Sequence changes in a minibinder designed against a Microvirga cupredoxin domain-containing protein

The target is a cupredoxin domain-containing protein from Microvirga.

Target sequence: MRTFTGRLTACLLATGIGGPTMAQTVSPGPSGAVTPVEIAAETINGDLRCRPPRARLPAEERLELRVVNSSERPVAFAAPKFFNASQIVESGGFTWDIAQDRFVVAPRSTVWVRLQSPVPGEYYYSCFEQGQIPTDSTSGFLIVVPAAR

Starting minibinder sequence: ESEINRFFRGAAEIVRARGLNLIVTSAEFKAIMDAADRKLEERGLSDPESALRFFLEAFEAFIERELANQ

In silico complex, binder last:
Amino acid sequence: MRTFTGRLTACLLATGIGGPTMAQTVSPGPSGAVTPVEIAAETINGDLRCRPPRARLPAEERLELRVVNSSERPVAFAAPKFFNASQIVESGGFTWDIAQDRFVVAPRSTVWVRLQSPVPGEYYYSCFEQGQIPTDSTSGFLIVVPAAR
Amino acid sequence: ESEINRFFRGAAEIVRARGLNLIVTSAEFKAIMDAADRKLEERGLSDPESALRFFLEAFEAFIERELANQ
């Protein structure tokens, strides 16, 4: 049955650098593995919610932030202080609304950002249905803590 | 500060200065970076300032194409 269809799949999936195969080859082995951190956007009873409201992650470490939209609505995600204080290595899956300084995550899609996380601190994020006005219930914090030693 | 952070910030500054309402996909952003990389290779350059300059040139060309499609 199948052969692989399409070299585009191979390019998109097999670029280790866009993957990291190149990023894999640049990163240290298991001790340098990328820690995933997920913010999940879901519709519950017609309301969009983003979880967790306080997401913990280690400081000054290489990690992958994922914003996973499992809803049928486009989601805006903004964390400008976090991203400005981070060192972004690569990213994908986004639509960037430049004037509003936020990423749009398409329905049932994921935005991912590989980065070195910033110094310890609490970094505000907002995560709400695109086209709506953000509220306190659509925001949270990325809680950056000193890495275990 | 990483090269990609500088690209995001530089692009945002252009959009703000020109008062544009612009949306860019990750595929478009990558294509702009790839165009800048090709120009760096053609010129034998690898310094961060040239990378940013060529990225912003490619980004402005992208803007002009988007405006021309209106």

All structures, and all judgments of whether binding improves, declines or holds, are computed rather than measured.

The first mutant, Phe29Met, alters a residue in the binder's second helix that rests against target Phe94 and Trp96. It is a far poorer predicted binder than the starting design, which remains the current lead. No reliable complex emerges, perhaps because flexible methionine cannot replace a rigid ring against these aromatic side chains.

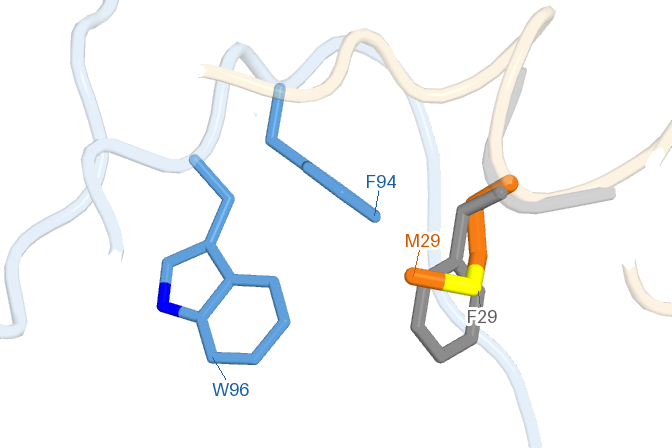
Phe29Met overlaid on the earlier pose near target Phe94 and Trp96, with the old side chain gray, the new orange and target residues blue. Dashes in these pictures mark polar contacts in a single prediction; some don't hold up in repeat predictions, and the text doesn't count them.

Ile4Lys changes a first-helix residue that contacts target Ile88. The mutant ranks about level with the current lead and is not kept. Lysine still reaches Ile88, presumably through its hydrocarbon stem, although the pose shifts and binder Phe8 loses target Phe103.

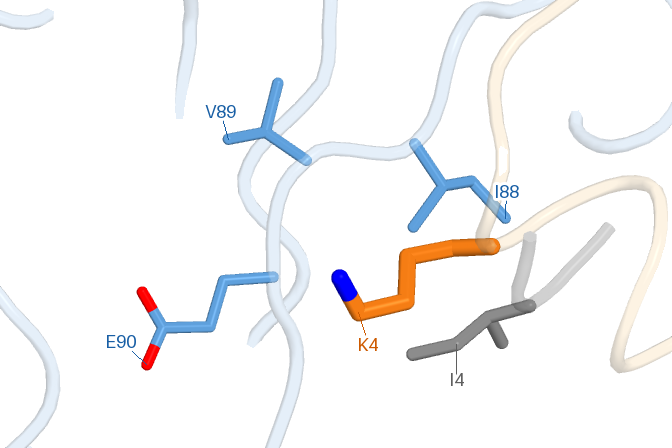
Ile4Lys with target Ile88, Val89 and Glu90.

Leu22Trp/Val24Ile replaces a loop residue and a strand residue, whose backbones hydrogen-bond to target Ile98 and Trp96, respectively, and which both lie against Ile98. This mutant is greatly inferior by the score and has no dependable pose. Extra bulk may disturb the backbone pairing, but either mutation could be responsible.

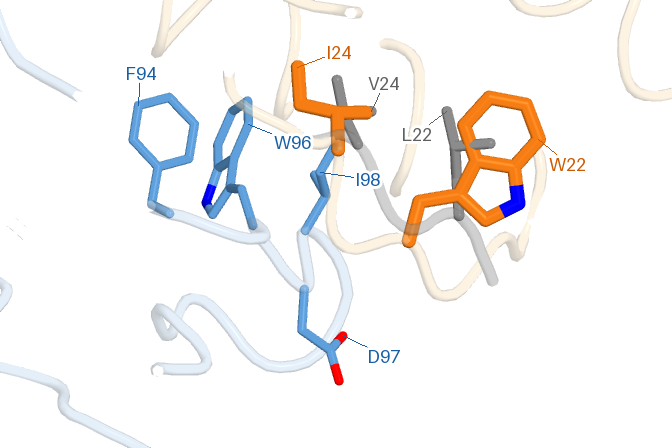
Leu22Trp/Val24Ile overlaid on the earlier pose near target Phe94, Trp96, Asp97 and Ile98.

Val24Ile/Thr25Met combines the same valine mutation with one at the next strand residue, which only grazes target Phe94 and Thr95. It ranks far worse, again without a credible complex. The shared Val24Ile suggests that space here is tight, though it is never tested alone.

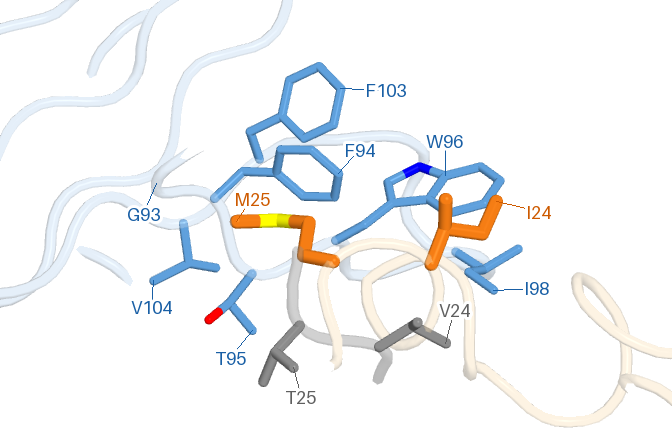
Val24Ile/Thr25Met overlaid on the earlier pose near target Phe94, Thr95, Trp96 and Ile98.

Glu3Pro lies at the start of the binder's first helix, where the glutamate has no lasting contact with the target. The mutant is a better predicted binder and becomes the current lead. The pose shifts, but proline makes no stable contact either, so contacts do not explain the gain. Proline often suits a helix's first turn and may stiffen this end.

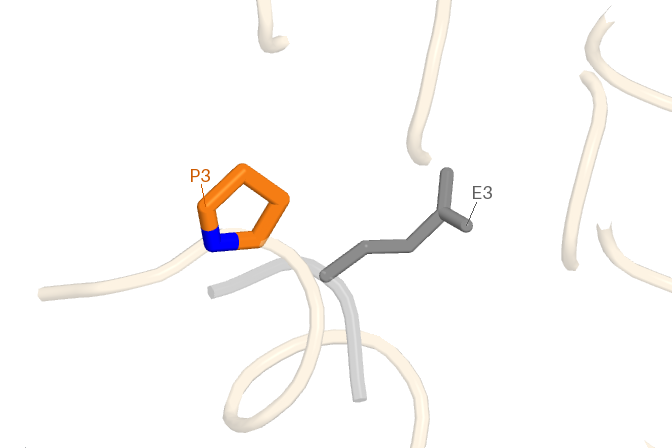
Glu3Pro, with no target residue near enough to draw.

Ile4Arg acts on an isoleucine that now touches target Val89 as well as Ile88. By the score it is far inferior to the current lead, and its placement is uncertain. Charge alone is an unlikely cause, since lysine was tolerated. Arginine's broad guanidinium group may fit badly, or Pro3 may have made the position less forgiving.

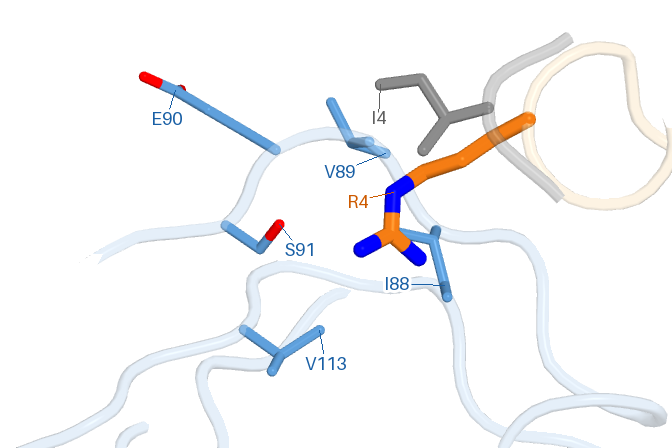
Ile4Arg overlaid on the earlier pose near target Ile88, Val89 and Glu90.

Ser2Leu/Leu22Tyr/Ser26Tyr alters several hydrogen-bonding residues. Binder Ser2 touches target Gln87 and bonds to the Ile88 backbone, while Leu22 pairs with the Ile98 backbone. Ser26, in the second helix, nestles against target Gly92 and Phe94 and bonds to the backbones of Gly93 and Phe94. The mutant is a much poorer predicted binder and cannot be placed reliably. Large side chains may crowd the serine sites, though the effects cannot be separated.

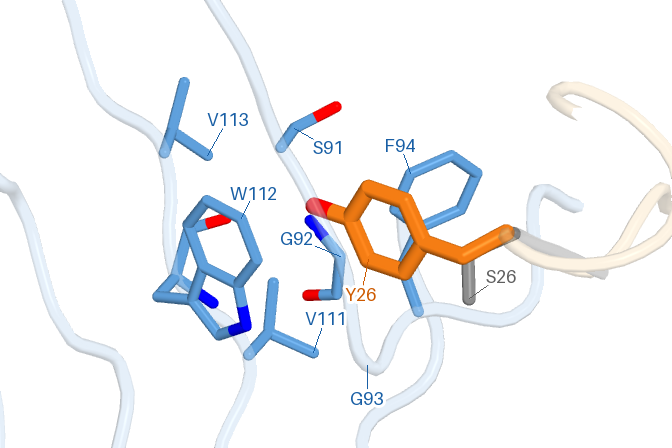
Ser26Tyr overlaid on the earlier pose near target Gly92, Gly93 and Phe94.

Leu67Met changes a third-helix residue with no persistent target contact. Its rank is essentially unchanged, and the current lead stands. Methionine likewise stays off the interface, as might be expected of a conservative exchange here, although binder Ile23 loses target Thr95.

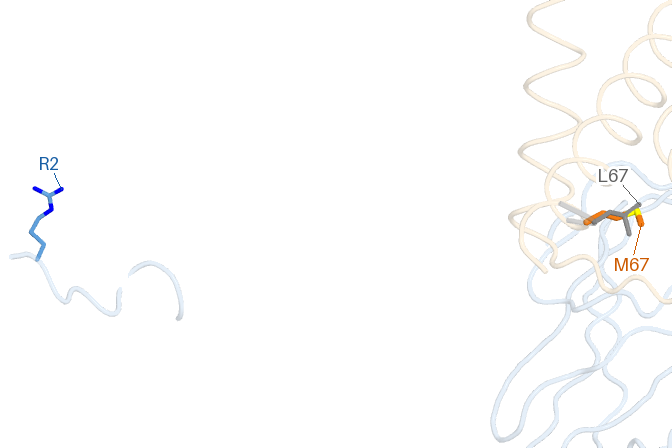
Leu67Met with target Arg2.

Ser26Asn changes only the serine that fits against the target's Gly92 to Phe94 loop. The mutant ranks much worse. Asparagine keeps the packing and backbone bond with Phe94 but loses Gly92 and the bond to Gly93. As the pose shifts, binder Phe8 leaves target Phe103 and binder Ala12 leaves target Trp96. The loop appears to need serine's short reach to its backbone.

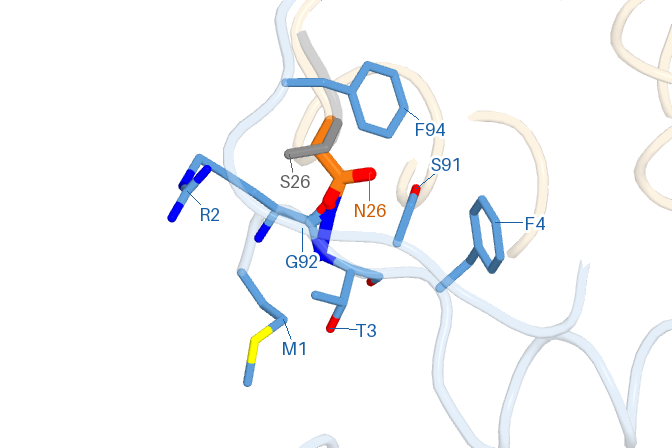
Ser26Asn, with the old binder overlaid on the new pose, near target Ser91, Gly92 and Phe94.

Phe8Met/Pro48Glu replaces a first-helix ring lying against target Phe94, Trp96 and Phe103, together with a third-helix proline that has no regular target contact. The result is inferior by the score and is set aside. Met8 retains Trp96 and Phe103 but not Phe94, Glu48 touches target Phe4, and binder Ala12 loses target Trp96. Either reduced aromatic packing or the proline's removal could account for the decline.

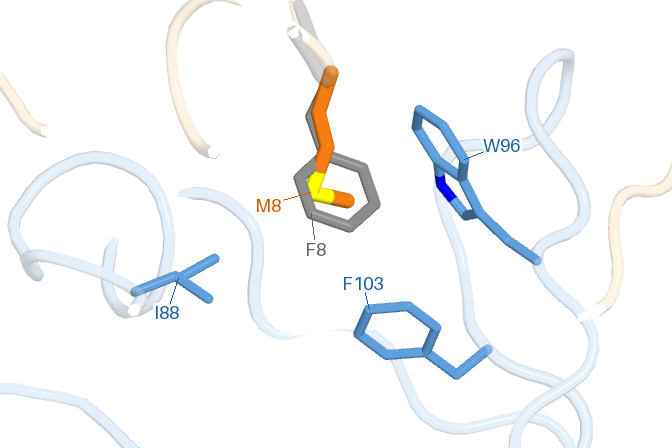
Phe8Met, with the old binder overlaid on the new pose, near target Ile88, Trp96 and Phe103.

Phe8Tyr adds a hydroxyl to that same ring among the target's aromatic residues. This gives a far poorer predicted binder. In a shifted pose, tyrosine contacts target Ile88 and Trp96 and hydrogen-bonds to Ser91, but gives up Phe94 and Phe103, while binder Ala12 again loses Trp96. Satisfying the hydroxyl probably draws the ring out of its nonpolar seat.

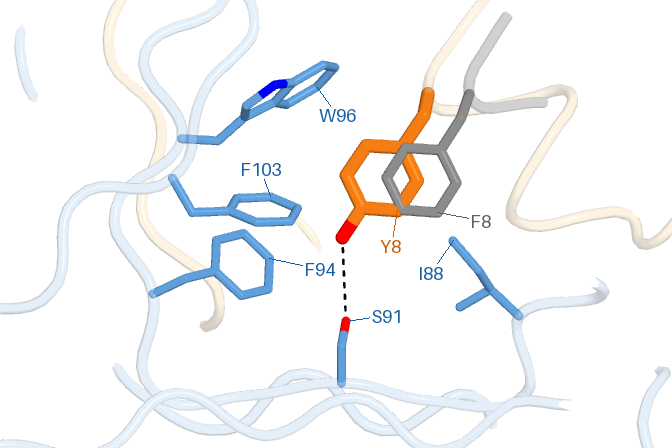
Phe8Tyr with target Ile88, Ser91, Phe94, Trp96 and Phe103.

Ala12Val/Val24Ala/Glu66Asp alters a first-helix alanine touching target Trp96, the strand valine that pairs with Trp96 and contacts Ile98, and a third-helix glutamate without sustained target contact. The mutant ranks far below the current lead and yields no trustworthy pose. Shrinking Val24 may leave a gap, and β-branched valine suits a helix poorly, but neither explanation is isolated.

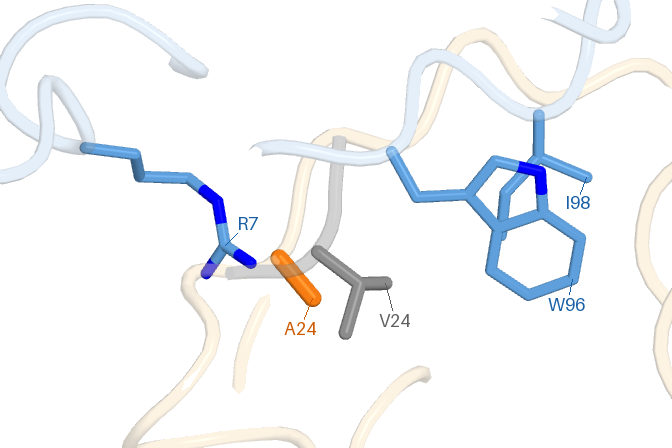
Val24Ala overlaid on the earlier pose near target Arg7, Trp96 and Ile98.

Phe8Met/Ile23Leu changes the ring contacting target Phe94, Trp96 and Phe103, and a strand residue lying across target Thr95 and Asp97. It is superior by the score and becomes the current lead. Met8 keeps Trp96 and Phe103, and Leu23 keeps its predecessor's partners. The pose shifts, with binder Val15 gaining target Ala99 and binder Ala12 losing its hold on target Trp96. Methionine is evidently acceptable at position 8, so the earlier decline may reflect Pro48Glu or the absence of Leu23. Neither mutation can be credited alone.

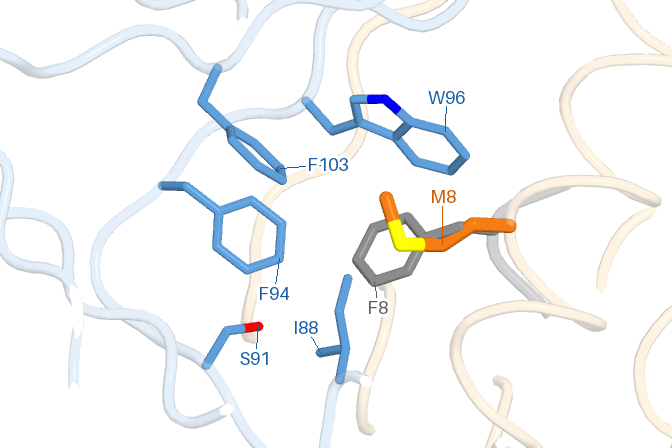
Phe8Met with target Ile88, Phe94, Trp96 and Phe103.

Ala61Gln affects a third-helix position that does not engage the target. The mutant scores much like the current lead and is not retained. Glutamine finds no steady partner on the target, which probably explains the indifference.

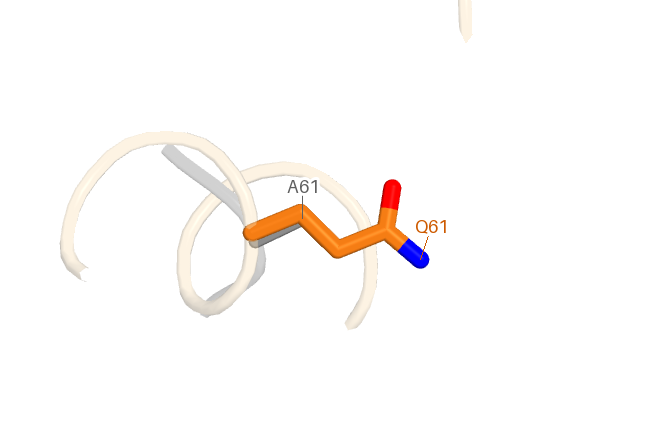
Ala61Gln, with no target residue near enough to draw.

Asn5Gln/Leu23Lys/Ser26Gly replaces the first-helix asparagine that touches target Ile88 and bonds to the backbones of Phe83, Ser86 and Ile88, the leucine over Thr95 and Asp97, and the serine at the Gly92 to Phe94 loop. It is a much poorer predicted binder. Gln5 preserves its contacts and Lys23 adds a salt bridge to Asp97, but Gly26 keeps only the backbone bond to Phe94. The pose shifts, bringing binder Phe7 and Met33 against target Leu8 and parting binder Val15 from target Ala99. Losing the serine is a plausible cause, given Ser26Asn, although the other mutations may contribute.

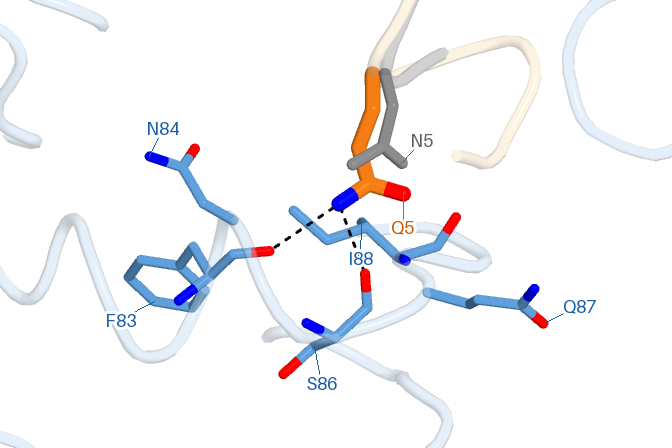
Asn5Gln, with the old binder overlaid on the new pose, near target Phe83, Ser86 and Ile88.

Ala12Leu/Ala27Glu/Glu66Lys alters an alanine that now only brushes target Trp96 and Ile98, plus second- and third-helix residues without consistent target contacts. The mutant ranks better and becomes the current lead. Leu12 reaches target Ile98 and Asp101, while Glu27 and Lys66 remain off the interface. Binder Arg16 now touches target Ala99 and bonds to its backbone, and binder Phe7 meets target Phe4. Leucine may fill space that alanine left empty, though its contribution is not isolated.

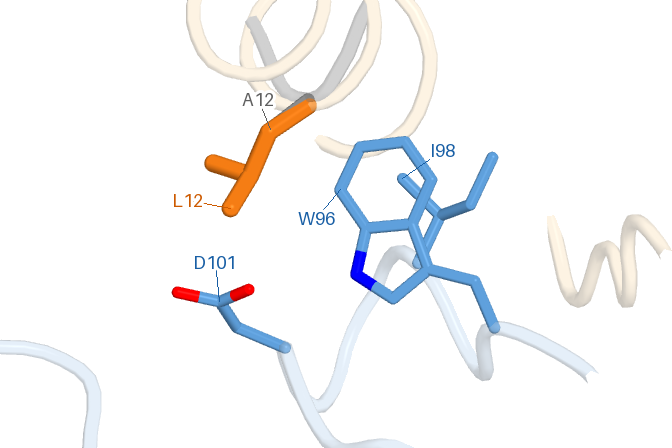
Ala12Leu, with the old binder overlaid on the new pose, near target Trp96, Ile98 and Asp101.

This mutant is the best design overall, ranking far better than the start and forming a confidently modelled interface. It carries Glu3Pro/Phe8Met/Ala12Leu/Ile23Leu/Ala27Glu/Glu66Lys.

Final minibinder sequence: ESPINRFMRGALEIVRARGLNLLVTSEEFKAIMDAADRKLEERGLSDPESALRFFLEAFEAFIERKLANQ

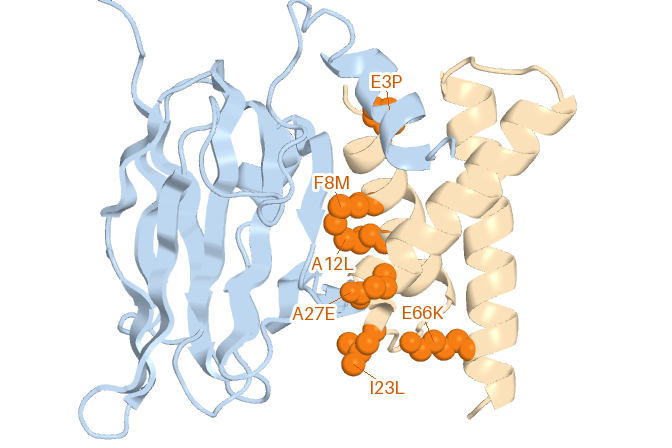
The final complex, with the target pale blue, the binder pale orange and side chains that differ from the start as orange spheres.

The predictions favor a binder that pairs its backbone with the target's Phe94 to Ile98 stretch, through positions 22, 24 and 26, and covers target Trp96, Ile98 and Phe103 with nonpolar side chains. On the binder, this means phenylalanine at 29, methionine or phenylalanine at 8, and aliphatic residues at 12, 15, 22, 23 and 24, with the best design holding leucine at 12 and 23 and valine at 24. Small polar residues anchor the edges: Ser26 at the target's glycine loop, and Ser2 and Asn5 along the backbone near target Ile88. Proline is favored at binder position 3, whereas 61 and 67 tolerate the mutations tried. The predictions argue against Met29, Tyr8, Arg4 and replacing Ser26, and, less certainly because those mutations came in combination, against enlarging Leu22 or resizing Val24.